Student: What surface of the target does this binder cover?

Tutor: It covers a patch of helices and neighbouring loops, rich in arginine and histidine, on a bacterial pyrimidine dimer DNA glycosylase. All structures and binding outcomes here are computed, not measured.

Student: The target's sequence is: MRLWHQDLIPLLPRQQLLGQHREITALRGLGWGRRHATVDYVFDHFPYKLFQFHLLVMATMRERGYHPDPSWYDPFYRGRHCPPYKDLTAVPLTNPIYPEHDAAYLQECLENLAGKGIHLA

The starting minibinder, with 79 residues and three helices, is: GVSASALEEDDEMQEKLDEMQDEVIMLMRKLEKALGDKFDFEKWEKILEAEDIENPDIYEKKARRLIRILRAKLRKALQ

Predicted structure:
């Protein structure tokens, strides 16, 4: 479980892109009941940042002709089985959205994808 | 390219996988509530690894098997 470096989102193959969407839907909701080390930082930031990252993923999906459930465009929505946020702090968009998405993390993501036989230019 | 029909089938598959993922999580939380420390949440969580989520056919197969197993365990736990 990981968020790919944000610069890679537009470049991901279909399976990785759709997998990222599903993983984010779980993270916005109840999740798997505990933090994974690779996504610990996600929970240390305002939840609104995960929504901002999800918008990037869903924009890429729509450009490729997919139709993510429109409910995910609501920052309060957390899935069918999770009550929506009652209070949510909106924060300004930053670039990167997560400061952890730095050059070292980009290289780490590229190496991970290369191990799967996926070589992004 | 990819046809409009193929994109619709992919959308339907993703929605199905989301529903199966939600059911797995729900069953695990019910088992955690019923069994407490006796339920190894981490063991069952690891069956659906990140790489499997990127492979729809593998993810569906594992999630379907996991739902069957967790439903059976929950029935036994509630007896």
């Amino acid at each position: 479980m990981r968020l790919w470096h944000q610069d890679l989102i537009p470049l991901l193959p279909r399976q990785q892109l759709l997998g990222q969407h599903r993983e984010i839907t779980a993270l916005r909701g109840l999740g798997w009941g505990r933090r994974h080390a690779t996504v610990d930082y996600v929970f240390d930031h305002f939840p609104y940042k995960l929504f901002q990252f999800h918008l990037l993923v869903m924009a890429t999906m729509r450009e490729r002709g997919y139709h993510p459930d429109p409910s995910w465009y609501d920052p309060f929505y957390r899935g069918r089985h999770c009550p929506p946020y009652k209070d949510l702090t909106a924060v300004p968009l930053t670039n990167p959205i997560y400061p952890e998405h730095d050059a070292a993390y980009l290289q780490e993501c590229l190496e991970n994808l290369a191990g799967k036989g996926i070589h992004l230019a | 390219g990819v046809s409009a029909s193929a994109l619709e089938e992919d959308d339907e598959m993703q929605e199905k996988l989301d529903e199966m993922q939600d059911e797995v999580i729900m069953l695990m939380r019910k088992l955690e509530k019923a069994l407490g420390d006796k339920f190894d949440f981490e063991k069952w969580e690891k069956i659906l690894e990140a790489e499997d989520i990127e492979n729809p056919d593998i993810y569906e197969k594992k999630a379907r098997r996991l739902i069957r197993i967790l439903r059976a365990k929950l029935r036994k736990a509630l007896q």

Is the p.Glu42Gln variant a weaker or stronger partner for the target?

Tutor: Neither, by prediction. Binder Glu42, in helix 2, has no stable contact, and glutamine only grazes target His36, so the charge seems dispensable in this pose. The starting design stays.

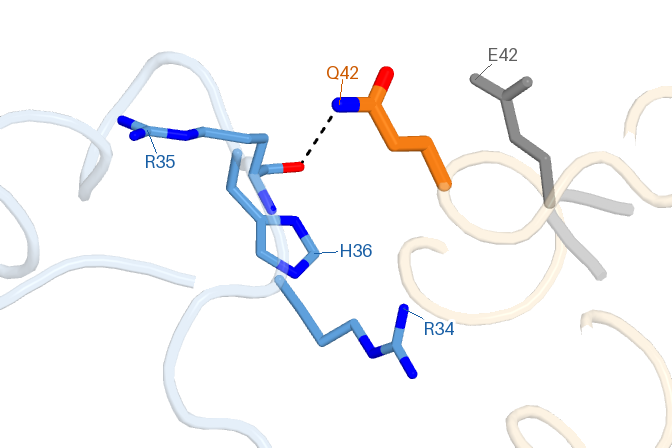
Binder mutation p.Glu42Gln, with the old side chain gray, the new one orange, and target Arg34, Arg35 and His36 blue. Throughout, dashed lines are the polar contacts of just the one model drawn; some don't hold up in repeat predictions, and the text doesn't count them.

Student: What does p.Leu17Ser/p.Ile25Leu do to target engagement?

Tutor: It is predicted to weaken it. In binder helix 1, Leu17 rests against target Arg22, and Ile25 against target Leu30 and Trp32. The variant has no reliable pose, but shrinking one hydrophobic side chain and reshaping the other may loosen that fit.

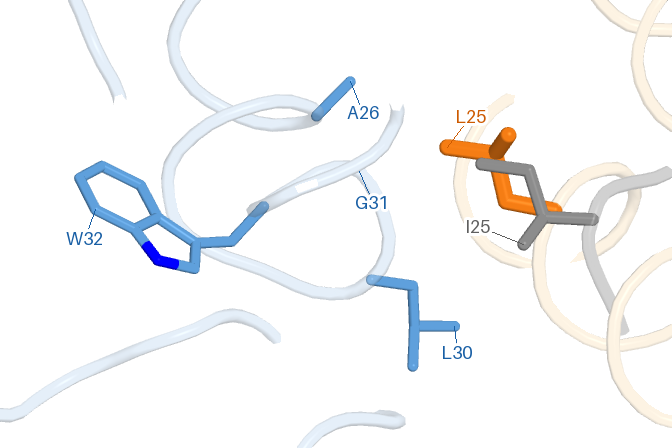
Mutation p.Ile25Leu with target Ala26, Leu30 and Trp32.

Student: Is the binder worse after p.Asp10Pro?

Tutor: Yes, predicted binding is worse. Binder Asp10, in helix 1, forms a salt bridge with target Arg14 and a hydrogen bond to target Tyr66. The new pose is uncertain, but proline can supply neither bond and may distort the helix.

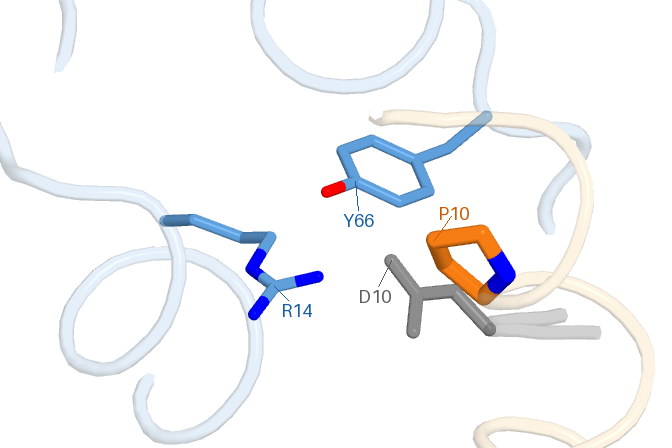
Mutation p.Asp10Pro with target Arg14 and Tyr66.

Student: Which binds more tightly, p.Leu17Ile/p.Glu45Asp/p.Glu51Arg or the starting design?

Tutor: The starting design, as modelled. Binder Leu17 touches target Arg22; binder Glu45, in helix 2, touches target Trp32 and hydrogen-bonds to His36; the binder's loop residue Glu51 has no regular partner. Aspartate might fall short of the histidine, but without a dependable pose the three effects cannot be separated.

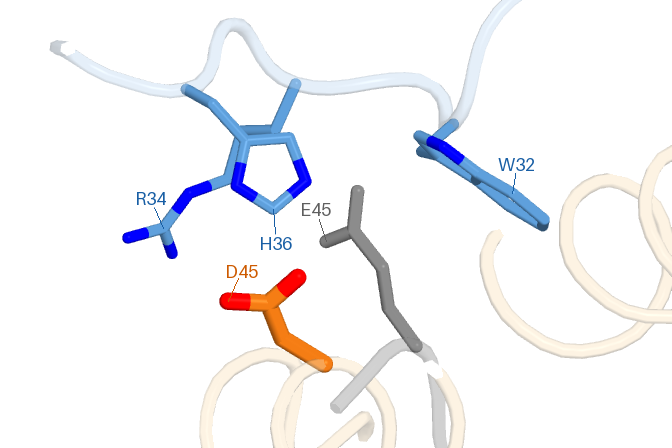
Mutation p.Glu45Asp with target Trp32, Arg34 and His36.

Student: Is p.Leu7Trp/p.Gln14Leu a weaker or stronger partner?

Tutor: Weaker, the prediction suggests. In binder helix 1, Leu7 lies against target Gly65 and Tyr66, while Gln14 touches target Leu18 and hydrogen-bonds to target Arg22. Tryptophan may be too bulky, and leucine cannot make that bond, although the new contacts are unresolved.

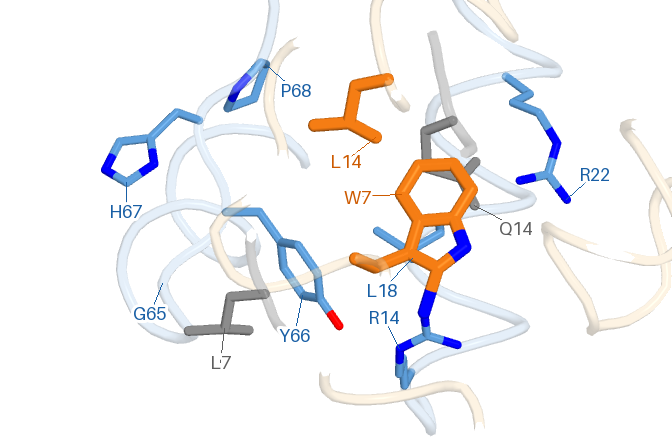
Mutations p.Leu7Trp/p.Gln14Leu with target Leu18, Arg22, Gly65 and Tyr66.

Student: What consequence would you predict for p.Asp22Val/p.Glu42Trp?

Tutor: Probably much weaker engagement. Binder Asp22, in helix 1, touches target His81, whereas binder Glu42 is free. Swapping two acids for hydrophobic groups may suit this basic surface poorly, but there is no trustworthy pose to show it.

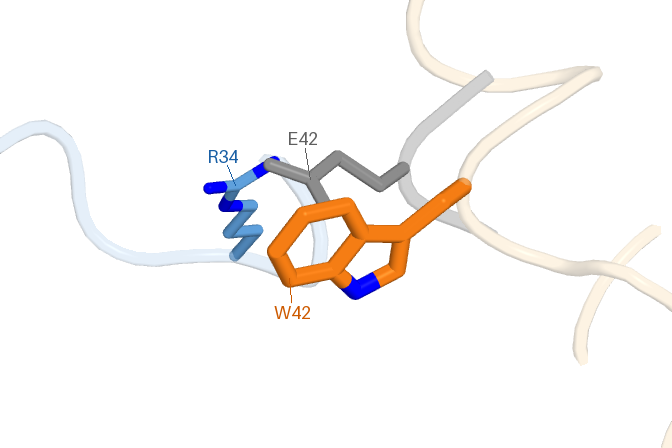
Mutation p.Glu42Trp with target Arg34.

Student: Does p.Tyr59Arg make a worse binder?

Tutor: Yes, far worse in the prediction. Binder Tyr59, in helix 3, lies against target Arg22. The variant cannot be placed reliably, but it plausibly trades a favorable ring contact for repulsion between two positive charges.

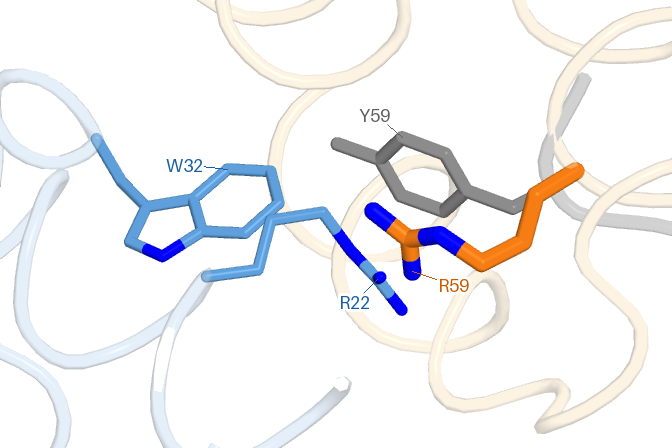
Mutation p.Tyr59Arg with target Arg22 and Trp32.

Student: Which holds the target more tightly, p.Leu7Ile/p.Arg29His/p.Glu51Asp or the starting design?

Tutor: The variant is predicted to, and it becomes the best design so far. Binder Ile7 keeps leucine's contacts with target Gly65 and Tyr66. In binder helix 1, His29 still touches target Leu30, but hydrogen-bonds to the target backbone at Gly31 instead of Leu30. Binder Asp51 gains a salt bridge with target Lys116. That bridge may help, though no mutation is tested alone. All three carry forward.

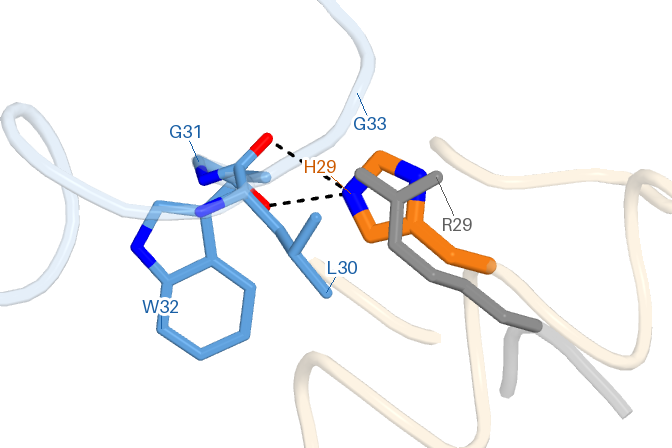
Mutation p.Arg29His with target Leu30, Gly31 and Trp32.

Student: Does p.Leu17Glu/p.Glu54Trp give a weaker or stronger partner?

Tutor: A weaker one, as computed. Binder Glu17 adds a salt bridge to target Arg22. However, in the binder's loop, Trp54 settles against target Arg22 and Trp32, giving up glutamate's hydrogen bond to target Gln16 and salt bridge with Lys116. Binder Gln14 also loses its bond to target Arg22. The losses seem to outweigh the gains.

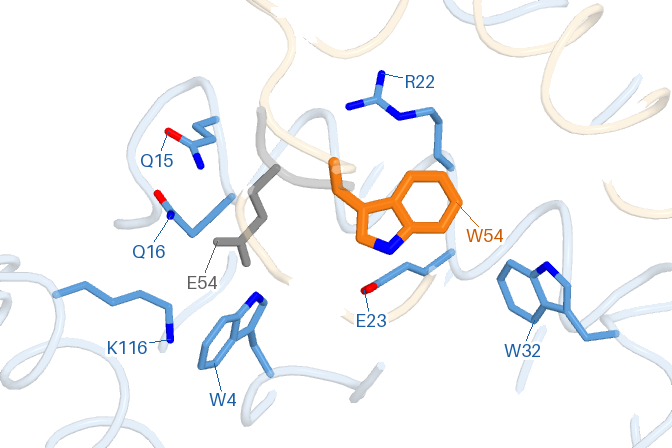
Mutation p.Glu54Trp with target Gln16, Arg22, Trp32 and Lys116.

Student: How should p.His29Lys affect engagement?

Tutor: Weaker engagement is expected. Lysine keeps histidine's contact with target Leu30 but loses the hydrogen bond to the backbone of target Gly31, suggesting that a bond to the backbone matters here.

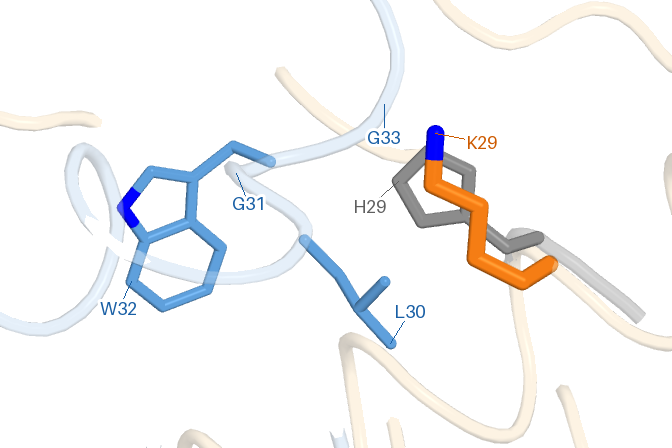
Mutation p.His29Lys with target Leu30 and Gly31.

Student: Is p.Gln14Thr/p.Gln21Leu/p.Tyr59Asp worse than the best design so far?

Tutor: Yes, its modelled binding is far worse. All three original binder residues contact target Arg22, and Gln21, in binder helix 1, hydrogen-bonds to that arginine's backbone and to target Thr25. No clear pose emerges, but dismantling this cluster is a likely cause.

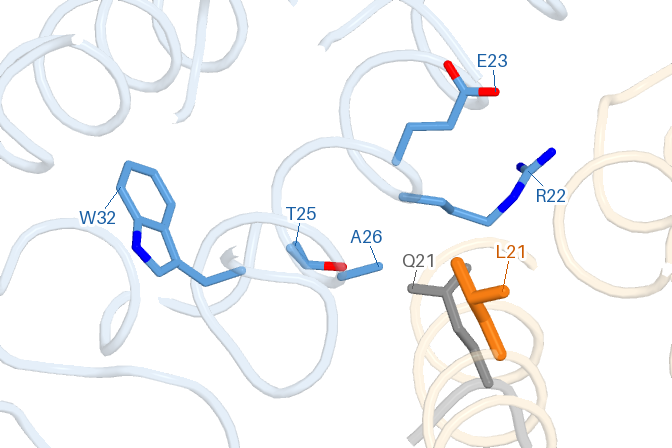
Mutation p.Gln21Leu with target Arg22, Thr25 and Trp32.

Student: Compare p.Gln21Glu/p.Ile53Ser with the best design so far: which binds more tightly?

Tutor: The best design so far, by a wide predicted margin. The binder's loop residue Ile53 nestles against target Gly19, Arg22 and Glu23. Serine offers less packing surface, and glutamate at binder position 21 cannot donate hydrogen bonds as glutamine does. Either could matter, as the variant's placement is uncertain.

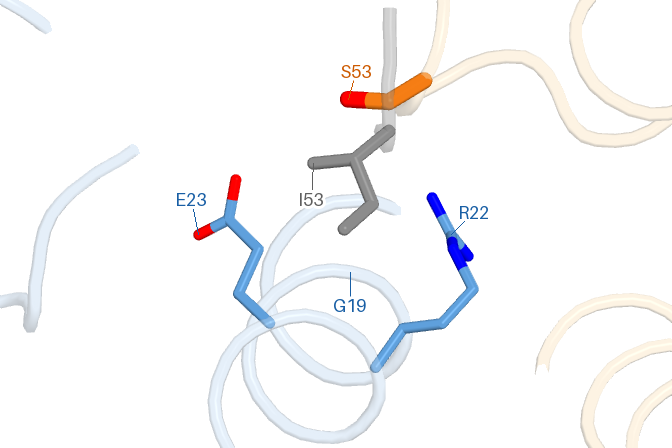
Mutation p.Ile53Ser with target Gly19, Arg22 and Glu23.

Student: Is p.Ala6Gln a weaker or stronger partner?

Tutor: Much stronger, by prediction, so it carries forward. Binder Ala6, early in helix 1, has no lasting contact, whereas the longer glutamine reaches target Arg14. Binder Ile53 meanwhile slips off target Gly19. These small changes do not fully explain so large a gain.

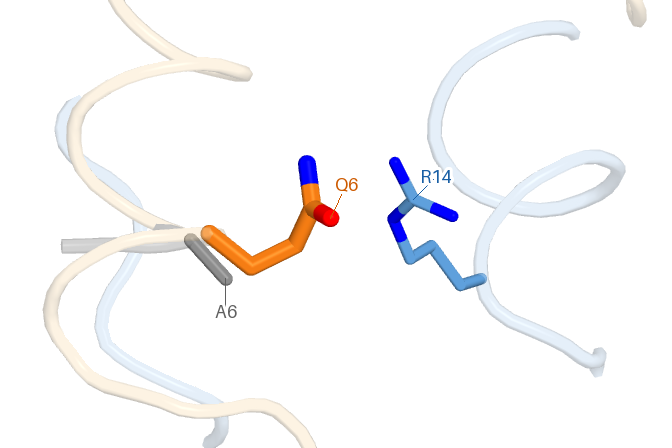
Mutation p.Ala6Gln with target Arg14.

Student: What do you predict for engagement after p.Asp22Ser/p.Glu54Tyr?

Tutor: A large drop is expected. Binder Ser22 still touches target His81. Binder Tyr54 meets target Gln16 and Gly19 and hydrogen-bonds to Glu23, but loses glutamate's bonds to target Gln16 and Lys116. Helix 1 of the binder also loses packing against target Trp32. Position 54 may prefer an acid, though neither aromatic replacement is tested alone.

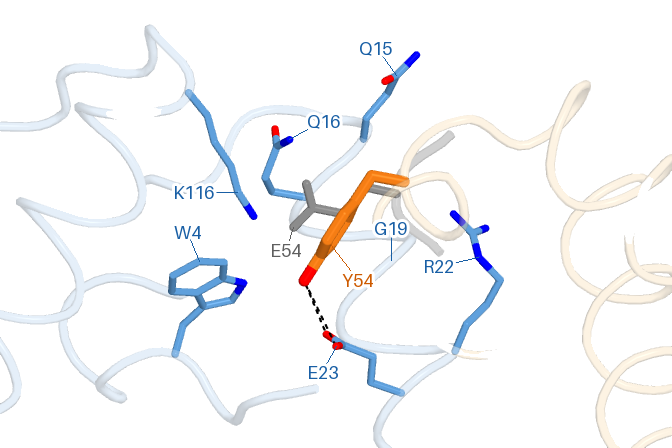
Mutation p.Glu54Tyr with target Gln16, Gly19, Glu23 and Lys116.

Student: Is the binder worse after p.Gln21Leu/p.His29Ser?

Tutor: Yes, computed binding is far worse. Binder Gln21 hydrogen-bonds to target Thr25 and the Arg22 backbone, and binder His29 to the target backbone at Leu30 and Gly31. Neither replacement holds a contact, so helix 1 probably loses anchoring at both places.

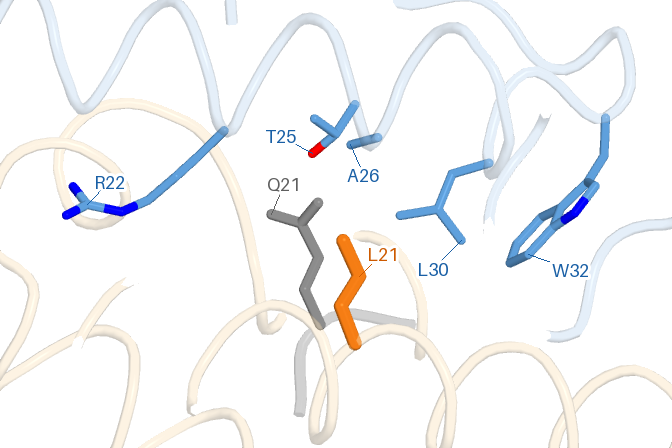
Mutation p.Gln21Leu with target Arg22, Thr25 and Ala26.

Student: Which binds more tightly, p.Asp18Glu/p.Glu49Leu or the best design so far?

Tutor: The variant, as modelled, and both mutations carry forward. In binder helix 1, Asp18 only brushes target Thr25, while the longer Glu18 touches and hydrogen-bonds to target Trp72, despite the nearby negative charge of target Asp69. In binder helix 2, Leu49 meets target Met1, where glutamate had no stable partner. Either gain may offset the packing lost around target Trp32.

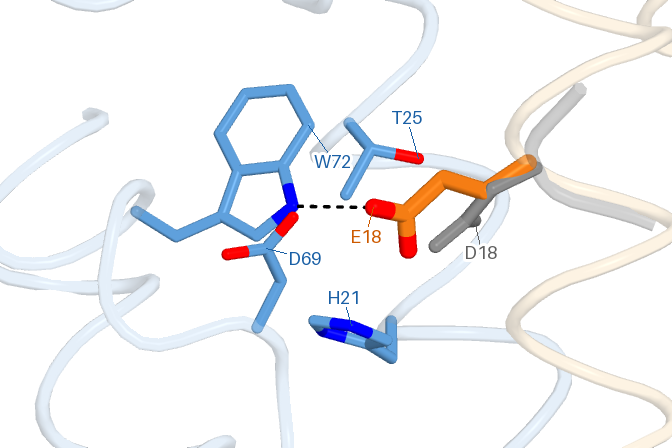
Mutation p.Asp18Glu with target Thr25, Asp69 and Trp72.

Student: Does p.Pro56Tyr make a weaker or stronger partner?

Tutor: A much weaker one in the prediction. Binder Pro56, in helix 3, hardly reaches target Arg22, whereas tyrosine presses against it, and binder Glu18 loses its packing with target Trp72. The larger ring may shift the interface, or proline may help shape the start of the helix.

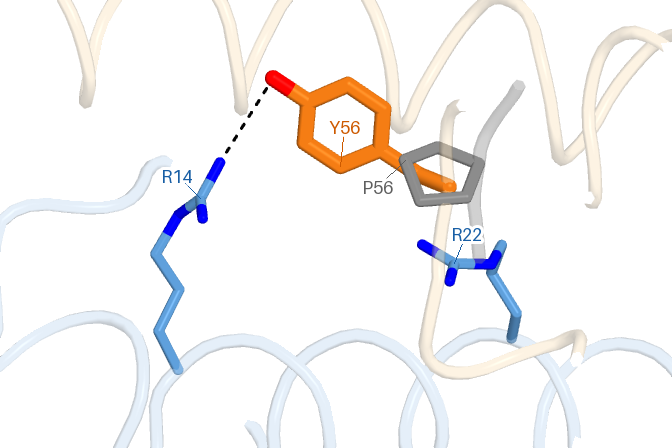
Mutation p.Pro56Tyr with target Arg14 and Arg22.

Student: What happens to engagement with p.Glu18Leu/p.Gln21Met/p.Glu42Thr?

Tutor: It is predicted to weaken. Binder Leu18 touches target Arg22 and Thr25 instead of bonding to Trp72. Binder Met21 touches target Arg22 without glutamine's hydrogen bonds. Binder Thr42 loses the salt bridge that Glu42 now makes with target Arg35. Nonpolar contact seems a poor substitute for these bonds taken together.

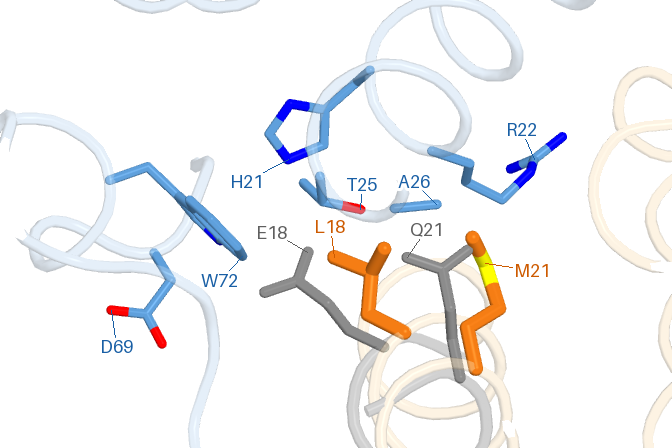
Mutations p.Glu18Leu/p.Gln21Met with target Arg22, Thr25 and Trp72.

Student: Is p.Gln6Glu worse than the best design so far?

Tutor: No, predicted binding is about the same, and glutamine stays. Binder positions 6 and 2 both lose contact with target Arg14 at no apparent cost. That contact is therefore unlikely to be the whole reason glutamine outperforms alanine.

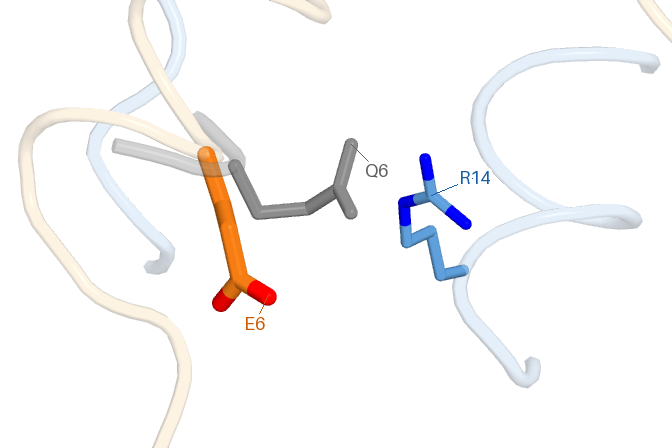
Mutation p.Gln6Glu with target Arg14.

Student: Which design is best overall?

Tutor: The one carrying p.Ala6Gln/p.Leu7Ile/p.Asp18Glu/p.Arg29His/p.Glu49Leu/p.Glu51Asp. It has a confidently modelled interface and is predicted to bind far better than the start.

Its sequence is: GVSASQIEEDDEMQEKLEEMQDEVIMLMHKLEKALGDKFDFEKWEKILLADDIENPDIYEKKARRLIRILRAKLRKALQ

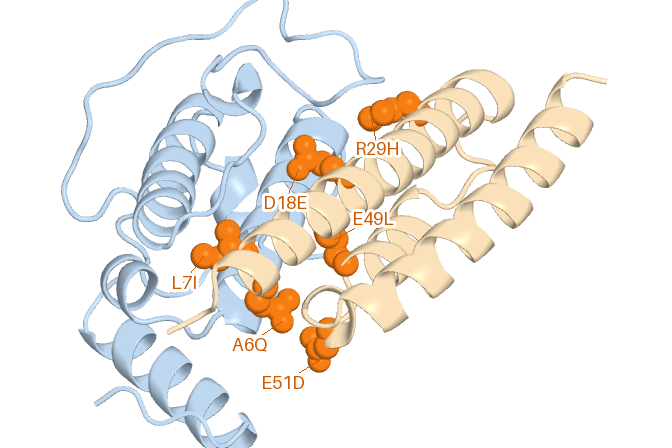
The whole final complex, with the target pale blue, the binder pale orange, and side chains that differ from the start as orange spheres.

Student: What does this target want from a binder?

Tutor: The predictions favor surrounding target Arg22 with the binder's aromatic Tyr59, hydrophobic Leu17 and Ile53, and hydrogen-bonding Gln14 and Gln21. They favor acids at binder positions 10, 18 and 54, facing target Arg14, Trp72 and Lys116 respectively, along with histidine at binder position 29 to bond to the target backbone, and glutamine or glutamate over alanine at 6. Binder Ile7 and Leu49 add hydrophobic contact, though like several of these choices they are tested only in combinations.

The clearest things to avoid in the binder are proline at 10, lysine at 29, tyrosine at 56 and arginine at 59, each of which weakens predicted binding alone. More tentatively, the predictions disfavor trading the polar bonds of positions 14, 21 and 54 for hydrophobic or aromatic bulk.